# A nanobody interface on a thioredoxin family protein

The target is a thioredoxin family protein, from a group known for thiol–disulfide chemistry. The binder is a 126-residue nanobody.

Target sequence: MNVGIVFFGASWCRPCKAAWPLTQRMAEEFGVALDYVDVEYGDNRANDVTAIPTVRAYDEHGDMVAEIRGNVSQGQLDAFFGELS

Starting nanobody: EVQLVESGGGLVQAGDSLRLSCTASGRIPSRAAMAWFRQAPGKEREFVSVIILKFDYTDYADSVRGRFSISADSAKNTVYLQMNSLKPEDTAVYYCAVGEIYAGKDPYEEDAYDHWGQGTQVTVSS

Folding the sequences together gives this model.
């Protein structure tokens, strides 16, 4: 599966500061693209985001195929990236 | 125009609990940040807690983390602050505040908030 990962956060979001580097390491390890989207800056992908931090995987058609909504931990990232293989 | 009314303050003993309420005069949009700040005598007003319903986000000042809990009832346009294990250093006037979250605003800072309540006094005796 060819996927891109988006991390949704905000500059003031303290849990995002903890979760971002964990997500970067996993994306690097799995060789997948990772974008950071600040939910306050008008990116349309953030329109339906209902928690931060949120991590999503999108396929080549732009469809969401996996999500971590809030509470981004190493265990959740392990499961999330495991589903992409 | 949103008007905010705090209630629930009072005089209590150290170790007691209190629940503060803040009711808004209109529907609070889900994008709003709703916060509690407090001001002790002779000190600057400081951040206590924030809730942002749009992002299922809550946070607390380190001095109250684990003792205070913020929640909201959007049907009643009300935000609550449950204060447990109160200490004399929690003595302050507690203010409810509401502001809309958008780029350039930090919900931990007073300047993110456009509407403020009158304050409710909490006094914790030793």
């Amino acid at each position: 599966m060819n996927v891109g990962i988006v991390f949704f956060g905000a500059s003031w979001c303290r849990p995002c500061k903890a979760a971002w580097p964990l997500t970067q390491r996993m994306a690097e390890e799995f060789g997948v693209a990772l974008d950071y989207v600040d939910v306050e800056y008008g990116d349309n992908r953030a329109n339906d985001v209902t928690a931060i931090p949120t991590v999503r995987a999108y396929d080549e058609h732009g469809d969401m195929v996996a999500e971590i909504r809030g509470n981004v931990s190493q265990g959740q990232l392990d499961a999330f990236f495991g589903e992409l293989s | 125009e949103v008007q905010l009314v705090e209630s629930g303050g009072g005089l209590v003993q150290a170790g007691d609990s209190l629940r503060l309420s803040c009711t808004a005069s209109g529907r609070i949009p889900s994008r709003a940040a709703m916060a509690w700040f407090r001001q002790a005598p002779g000190k600057e007003r400081e951040f206590v807690s924030v809730i942002i319903l749009k992002f299922d986000y809550t946070d607390y000042a380190d001095s109250v983390r684990g003792r205070f809990s913020i929640s909201a009832d959007s049907a009643k346009n009300t935000v609550y602050l449950q204060m447990n294990s109160l200490k004399p250093e929690d003595t302050a006037v507690y203010y409810c505040a509401v502001g809309e979250i958008y780029a350039g605003k930090d919900p931990y800072e007073e300047d993110a908030y456009d509407h403020w309540g009158q304050g409710t006094q909490v006094t914790v005796s030793s």

The site centers on the target's Trp12–Cys13 loop and the helical Arg14 and Pro15 beside it. It also takes in Val39–Tyr41, the stretch from Ala46 to Ile52, and Arg69 on a strand. Numbering runs sequentially along each chain, not by an antibody scheme, and both chains start with an Ile52.

All structures here are models, and every binding effect is predicted from them rather than measured. Each mutant is built on the best design so far, called the baseline, and compared with it. Mutations are always in the binder.

## CDR2 and CDR3 around target Trp12 and Glu40

With Leu53→Pro and Ala103→Pro, predicted binding rises. Position 53 has no steady contact before or after. Ala103, in CDR3, rests on target Tyr41, and proline extends that packing to Glu40. The added surface or a stiffer loop may help, though neither mutation is tested alone. Both enter the baseline.

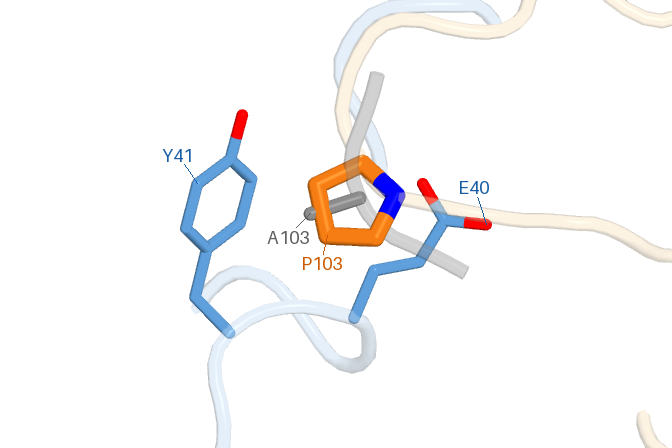
Ala103→Pro beside target Glu40 and Tyr41, with the old side chain gray, the new one orange and the target's residues blue. In every panel, a dashed line is a polar contact in that particular model; the description keeps to bonds found in a majority of the models.

Met34→Leu, Tyr57→Trp and Tyr102→Arg push predicted binding sharply downward. In CDR2, Tyr57 packs against target Trp12, Cys13, Pro15 and Ile52 and hydrogen-bonds to the Arg14 backbone. Tryptophan, bulkier and without a hydroxyl, loses that bond and Pro15. Binder Asp56 also leaves target Ala51. Position 34, in CDR1, stays off the interface, and 102 only grazes target Glu40.

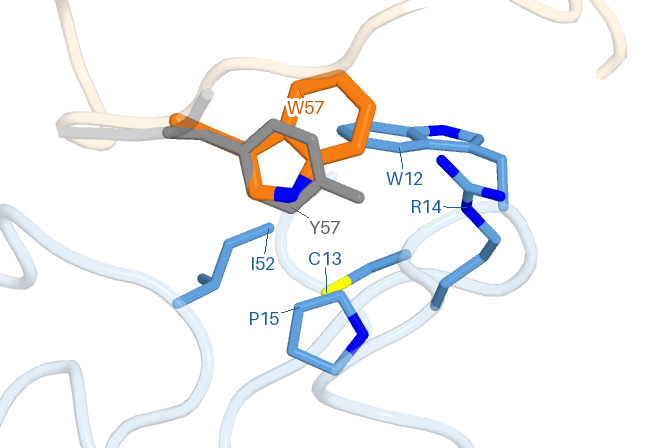
Tyr57→Trp among target Trp12, Cys13, Arg14, Pro15 and Ile52.

The set Ile52→Leu, Tyr57→Trp and Tyr102→Arg is predicted to underperform the baseline badly. Binder Ile52 normally lies against target Trp12, which Tyr57 also touches. The mutant cannot be placed reliably on the target, so its contacts offer no explanation.

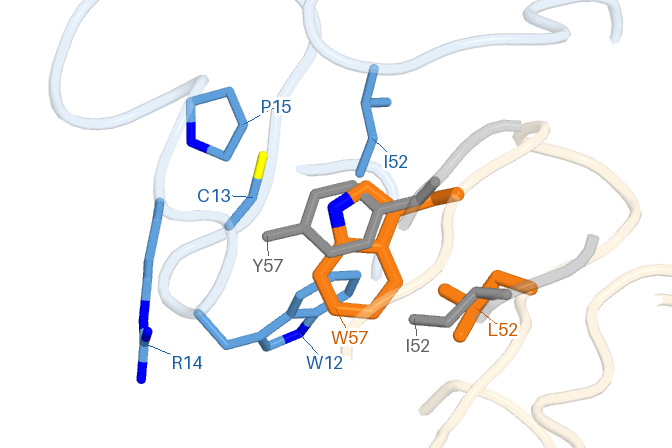
Tyr57→Trp and Ile52→Leu with target Trp12, Cys13, Arg14, Pro15 and Ile52.

Tyr57→Trp with just Tyr102→Arg seems to hurt predicted binding severely. The contacts with target Arg14 and Pro15 again disappear from position 57, and binder Phe55 gaining target Val49 and Ala51 does not compensate. On this baseline, the pair alone is enough for a large loss.

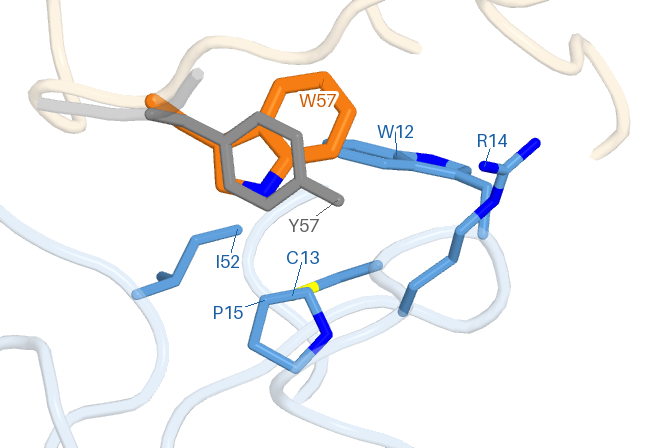
Tyr57→Trp next to target Trp12 through Pro15 and Ile52.

The Tyr102→Phe, Asp106→Gly mutant is expected to be less able to bind. These CDR3 positions only brush target Glu40 and Trp12, respectively, before and after. The contacts do not explain the decline, although glycine may loosen the loop.

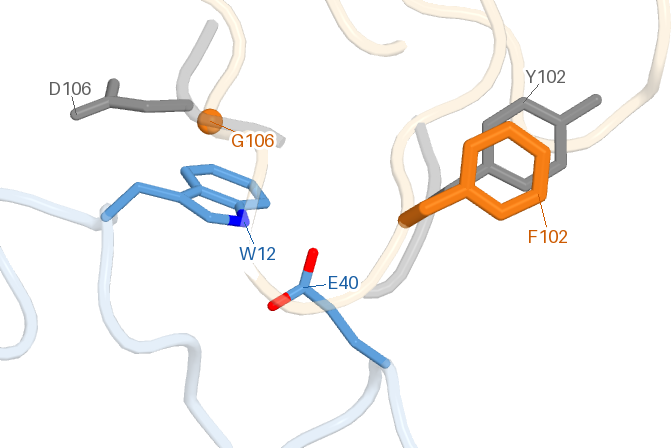
Tyr102→Phe and Asp106→Gly near target Glu40 and Trp12.

## CDR2 along the target's Val49–Ile52 loop

Given Ile52→Leu, Phe55→Gln and Tyr108→Leu, predicted binding drops steeply, and no dependable pose emerges. In the baseline, Phe55 packs on target Val39 and Ile52 and pairs backbone to backbone with the latter, while Tyr108 in CDR3 leans on target Arg14. Polar glutamine plausibly suits Phe55's hydrophobic patch poorly, but the three effects cannot be separated.

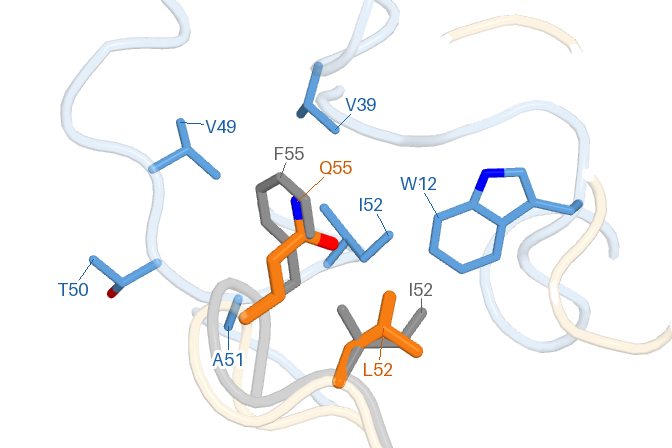
Phe55→Gln and Ile52→Leu, laid onto the baseline's pose, with target Trp12, Val39 and Val49 through Ile52.

Lys54→His, Phe55→Leu and Pro103→Tyr leave predicted binding about where it was. Leu55 keeps phenylalanine's packing and backbone bond and also reaches target Trp12. His54 gives up a faint touch on target Asn47, and Tyr103 loses Tyr41 and only skims Glu40. Gains and losses may cancel, and the baseline stands.

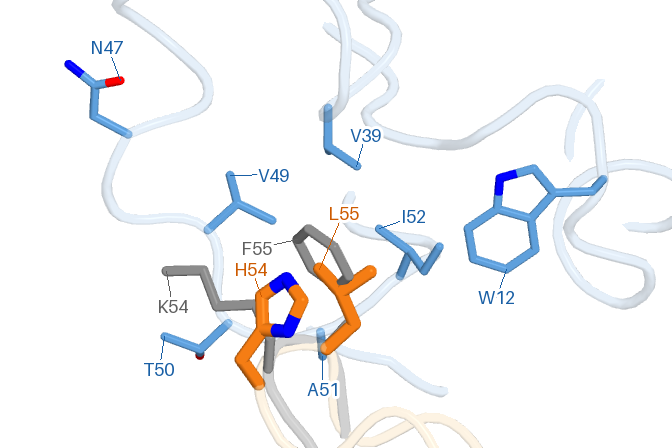
Phe55→Leu and Lys54→His with target Trp12, Val39, Asn47 and Val49 through Ile52.

Phe55→Leu paired with Asp59→Ser roughly matches the baseline in predicted binding and is not adopted. Leu55 behaves as before, suggesting that this position needs hydrophobic bulk more than a ring. Asp59 is only loosely engaged with target Arg14 in this baseline, as is serine, so removing the charge appears to cost little.

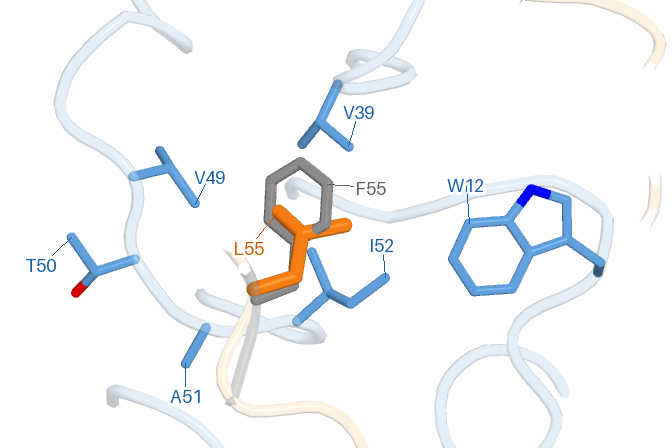
Phe55→Leu against target Trp12, Val39 and Val49 through Ile52.

Lys54→Asn with Asp56→Asn appears to weaken modelled binding. Asp56 packs on target Ala51 and forms a salt bridge with Arg69. Asparagine keeps the shape and the packing, but not the charge or the bridge. That is the likelier cause, since position 54 loses only a marginal contact with target Asn47.

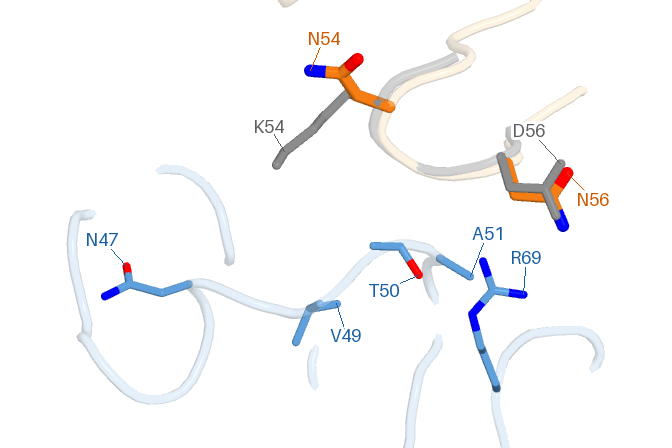
Asp56→Asn and Lys54→Asn near target Asn47, Val49, Thr50, Ala51 and Arg69.

## Contacts with target Trp12, Arg14 and Arg69

The Ile52→Val, Pro107→Ala mutant is predicted to be far less able to bind. Both positions still touch target Trp12, while binder Asp56 slips off target Ala51. Smaller side chains probably cover the large indole ring less well, and alanine also removes proline's constraint on CDR3.

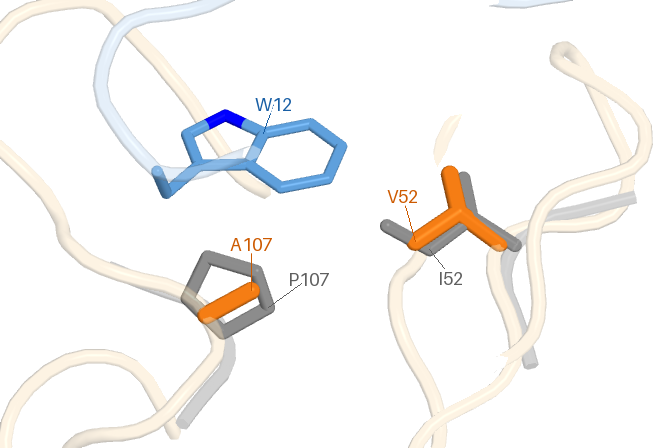
Ile52→Val and Pro107→Ala around target Trp12.

With Tyr57→Trp and Asp106→Pro, computed binding falls. Pro106 packs on target Trp12 where aspartate only grazed it, and binder Arg31 and Lys54 gain hydrogen bonds to the target backbone. However, Trp57 again lacks the contacts with target Arg14 and Pro15, and binder Tyr108 also leaves Arg14. More contacts in one place do not guarantee a better interface.

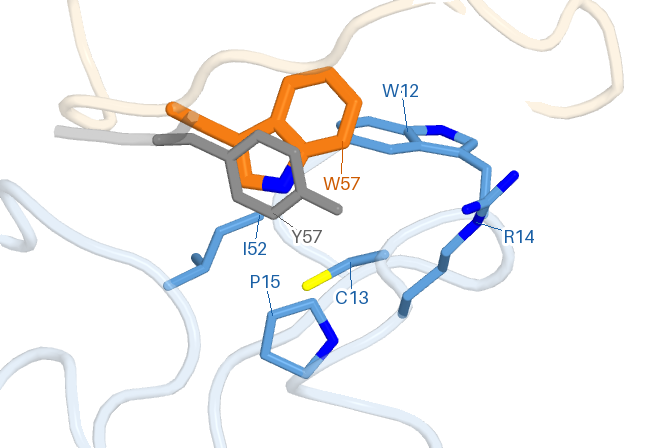
Tyr57→Trp shown with target Trp12, Cys13, Arg14, Pro15 and Ile52.

Asp56→Ser and Tyr108→Ile move predicted binding downward. Ser56 trades the salt bridge with target Arg69 for a hydrogen bond to the Thr50 backbone. Ile108 finds no steady contact, and binder Tyr57 shifts away from target Arg14 and Ile52. New salt bridges from binder Asp59 and Asp62 to Arg14 do not make up the difference.

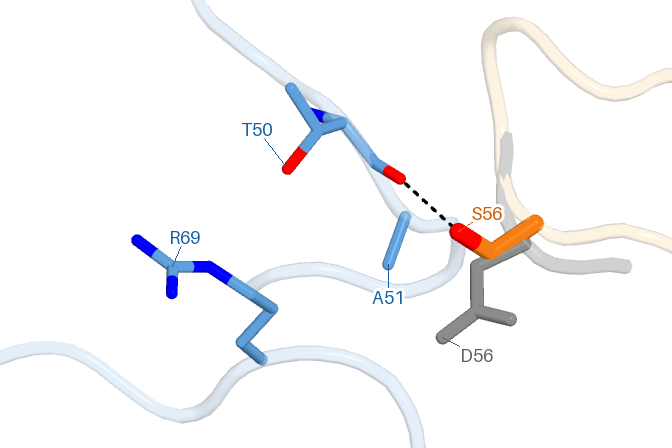
Asp56→Ser beside target Thr50, Ala51 and Arg69.

Phe55→Ile with Asp56→Arg falls far short of the baseline in predicted binding, with no trustworthy pose. Arginine would put a positive charge where aspartate paired with target Arg69, so repulsion is a reasonable inference. Isoleucine, branched close to the backbone, may also fit position 55 less well than leucine.

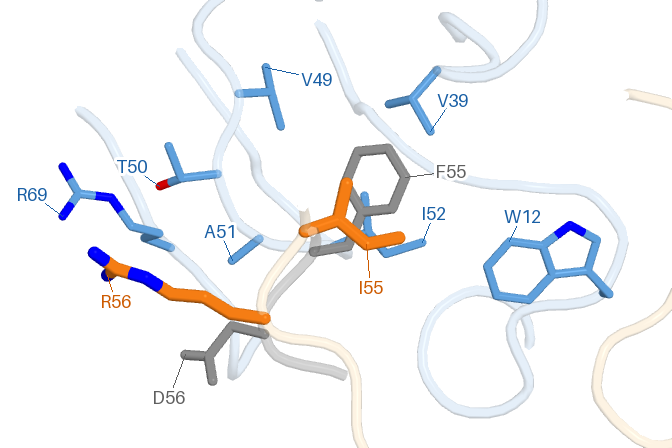
Phe55→Ile and Asp56→Arg with target Trp12, Val39, Val49 through Ile52, and Arg69.

Phe55→Leu with Tyr108→Thr looks harmful to predicted binding. Leu55 preserves phenylalanine's contacts, whereas Thr108 has no lasting contact and binder Tyr57 loses target Arg14 and Pro15. Since Leu55 appears in two neutral mutants, suspicion falls on the loss of the large aromatic side chain at 108.

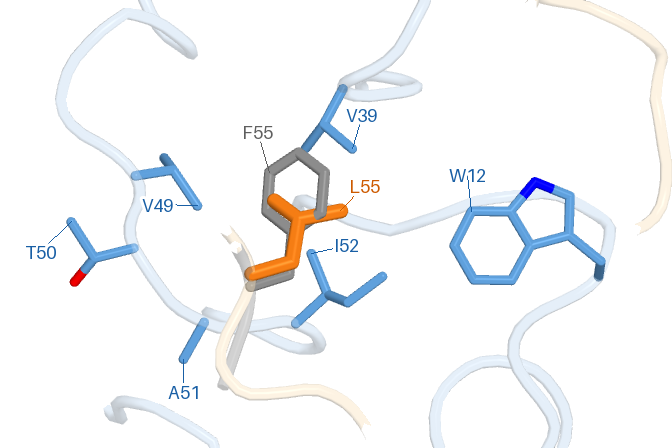
Phe55→Leu near target Trp12, Val39 and Val49 through Ile52.

## The CDR loops across target Trp12 and Val39–Tyr41

The Tyr57→Trp, Ile101→Thr mutant is expected to bind much less well. Ile101, in CDR3, packs against target Glu40 in the baseline, and threonine is smaller and more polar. The modelled placement is too uncertain to show which mutation matters.

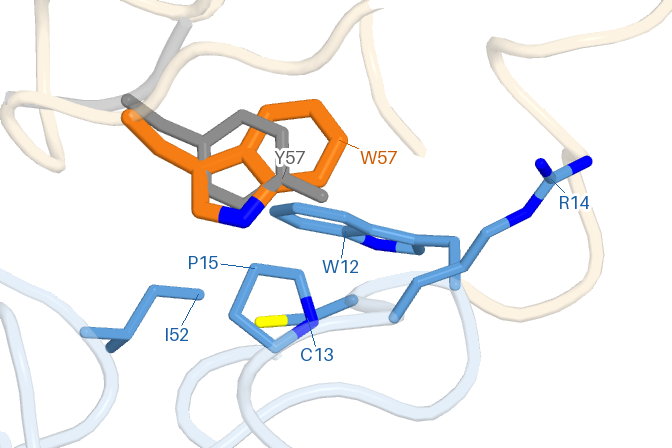
Tyr57→Trp alongside target Trp12 through Pro15 and Ile52.

Given Ile52→Leu and Pro103→Phe, predicted binding drops. Leu52 still packs on target Trp12. Phe103 keeps target Tyr41 but loses Glu40, so, like tyrosine, it covers this pair less fully than compact proline. That may contribute, though it is not isolated.

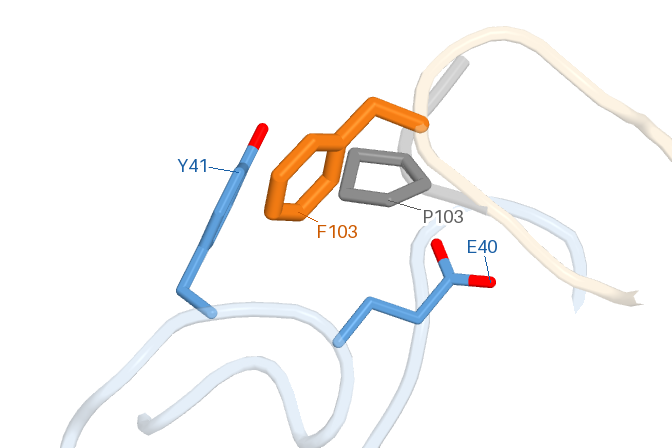
Pro103→Phe beside target Glu40 and Tyr41.

Ile52→Leu, Tyr102→Arg and Asp106→Lys push predicted binding upward, and all three join the baseline. Their own contacts hardly change: Leu52 packs on target Trp12, Lys106 grazes it, and Arg102 grazes Glu40. Elsewhere, binder Arg31 hydrogen-bonds to the backbone of target Val39, and Lys54 to that of Asn47 and Val49. Binder Tyr57 lets go of target Arg14 and Pro15, and Tyr108 also leaves Arg14.

Added positive charge in CDR3 may suit the acidic Glu40, but no salt bridge appears. Leu52 and Arg102 both occur in poorer mutants, and the same new hydrogen bonds accompany the loss with Trp57 and Pro106, so the gain can be credited only to the combination.

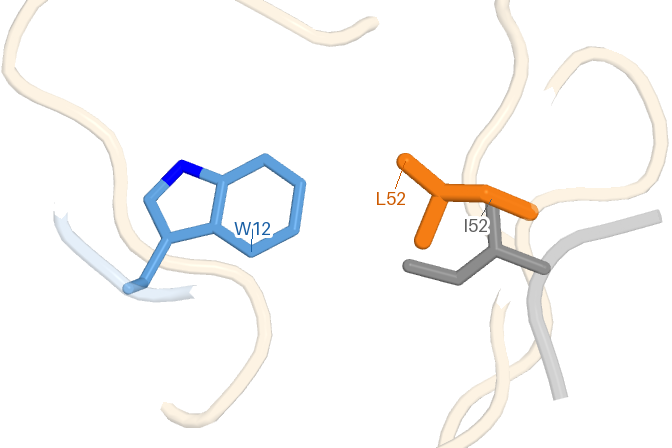
Ile52→Leu against target Trp12.

Ala33→Leu with Tyr57→Trp outperforms this updated baseline in predicted binding, and both are kept. Position 33, in CDR1, makes no steady target contact either way, so any effect is probably indirect. Trp57 retains packing on target Trp12, Cys13 and Ile52 while giving up a hydrogen bond to the Trp12 backbone, and binder Ile101 leaves target Glu40.

Tyr57 has already lost target Arg14 and Pro15 in this baseline, so tryptophan may have less to sacrifice than before. Leu52, Trp57 and Arg102, predicted to fare very badly together earlier, now sit alongside Leu33 and Lys106. Their value evidently depends on context.

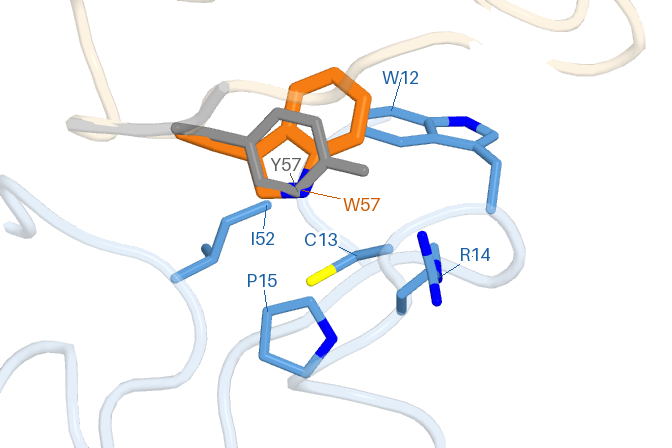
Tyr57→Trp amid target Trp12, Cys13, Arg14, Pro15 and Ile52.

## The whole interface

The best design carries Ala33→Leu, Ile52→Leu, Leu53→Pro, Tyr57→Trp, Tyr102→Arg, Ala103→Pro and Asp106→Lys. It is predicted to bind far better than the starting nanobody, and its interface is modelled with confidence.

Final nanobody: EVQLVESGGGLVQAGDSLRLSCTASGRIPSRALMAWFRQAPGKEREFVSVILPKFDWTDYADSVRGRFSISADSAKNTVYLQMNSLKPEDTAVYYCAVGEIRPGKKPYEEDAYDHWGQGTQVTVSS

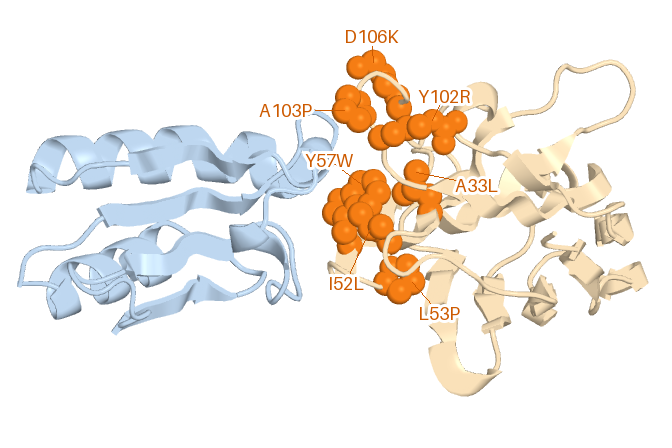
The final complex, with the target pale blue, the binder pale orange and side chains that differ from the start as orange spheres.

The predictions favor enclosing target Trp12 with nonpolar and aromatic side chains, here binder Leu52, Trp57, Ile101, Pro107 and Tyr108. They favor phenylalanine or leucine at binder position 55, packing on target Val39 and Ile52 with its backbone hydrogen bond intact. Binder Asp56 supplies a negative charge for target Arg69, and Pro103 fits against target Glu40 and Tyr41. Binder Arg31 and Lys54 add bonds to the target backbone. Asp59 pairs with target Arg14 but appears more replaceable.

Although the evidence comes from combined mutations, the predictions discourage neutral or positive residues at binder position 56, glutamine or isoleucine at 55, loss of the ring at 108, and smaller side chains at 52, 101 and 107. At 57 they favor tyrosine while it holds target Arg14 and Pro15, and tryptophan only in the remodelled setting that includes Leu33 and Lys106.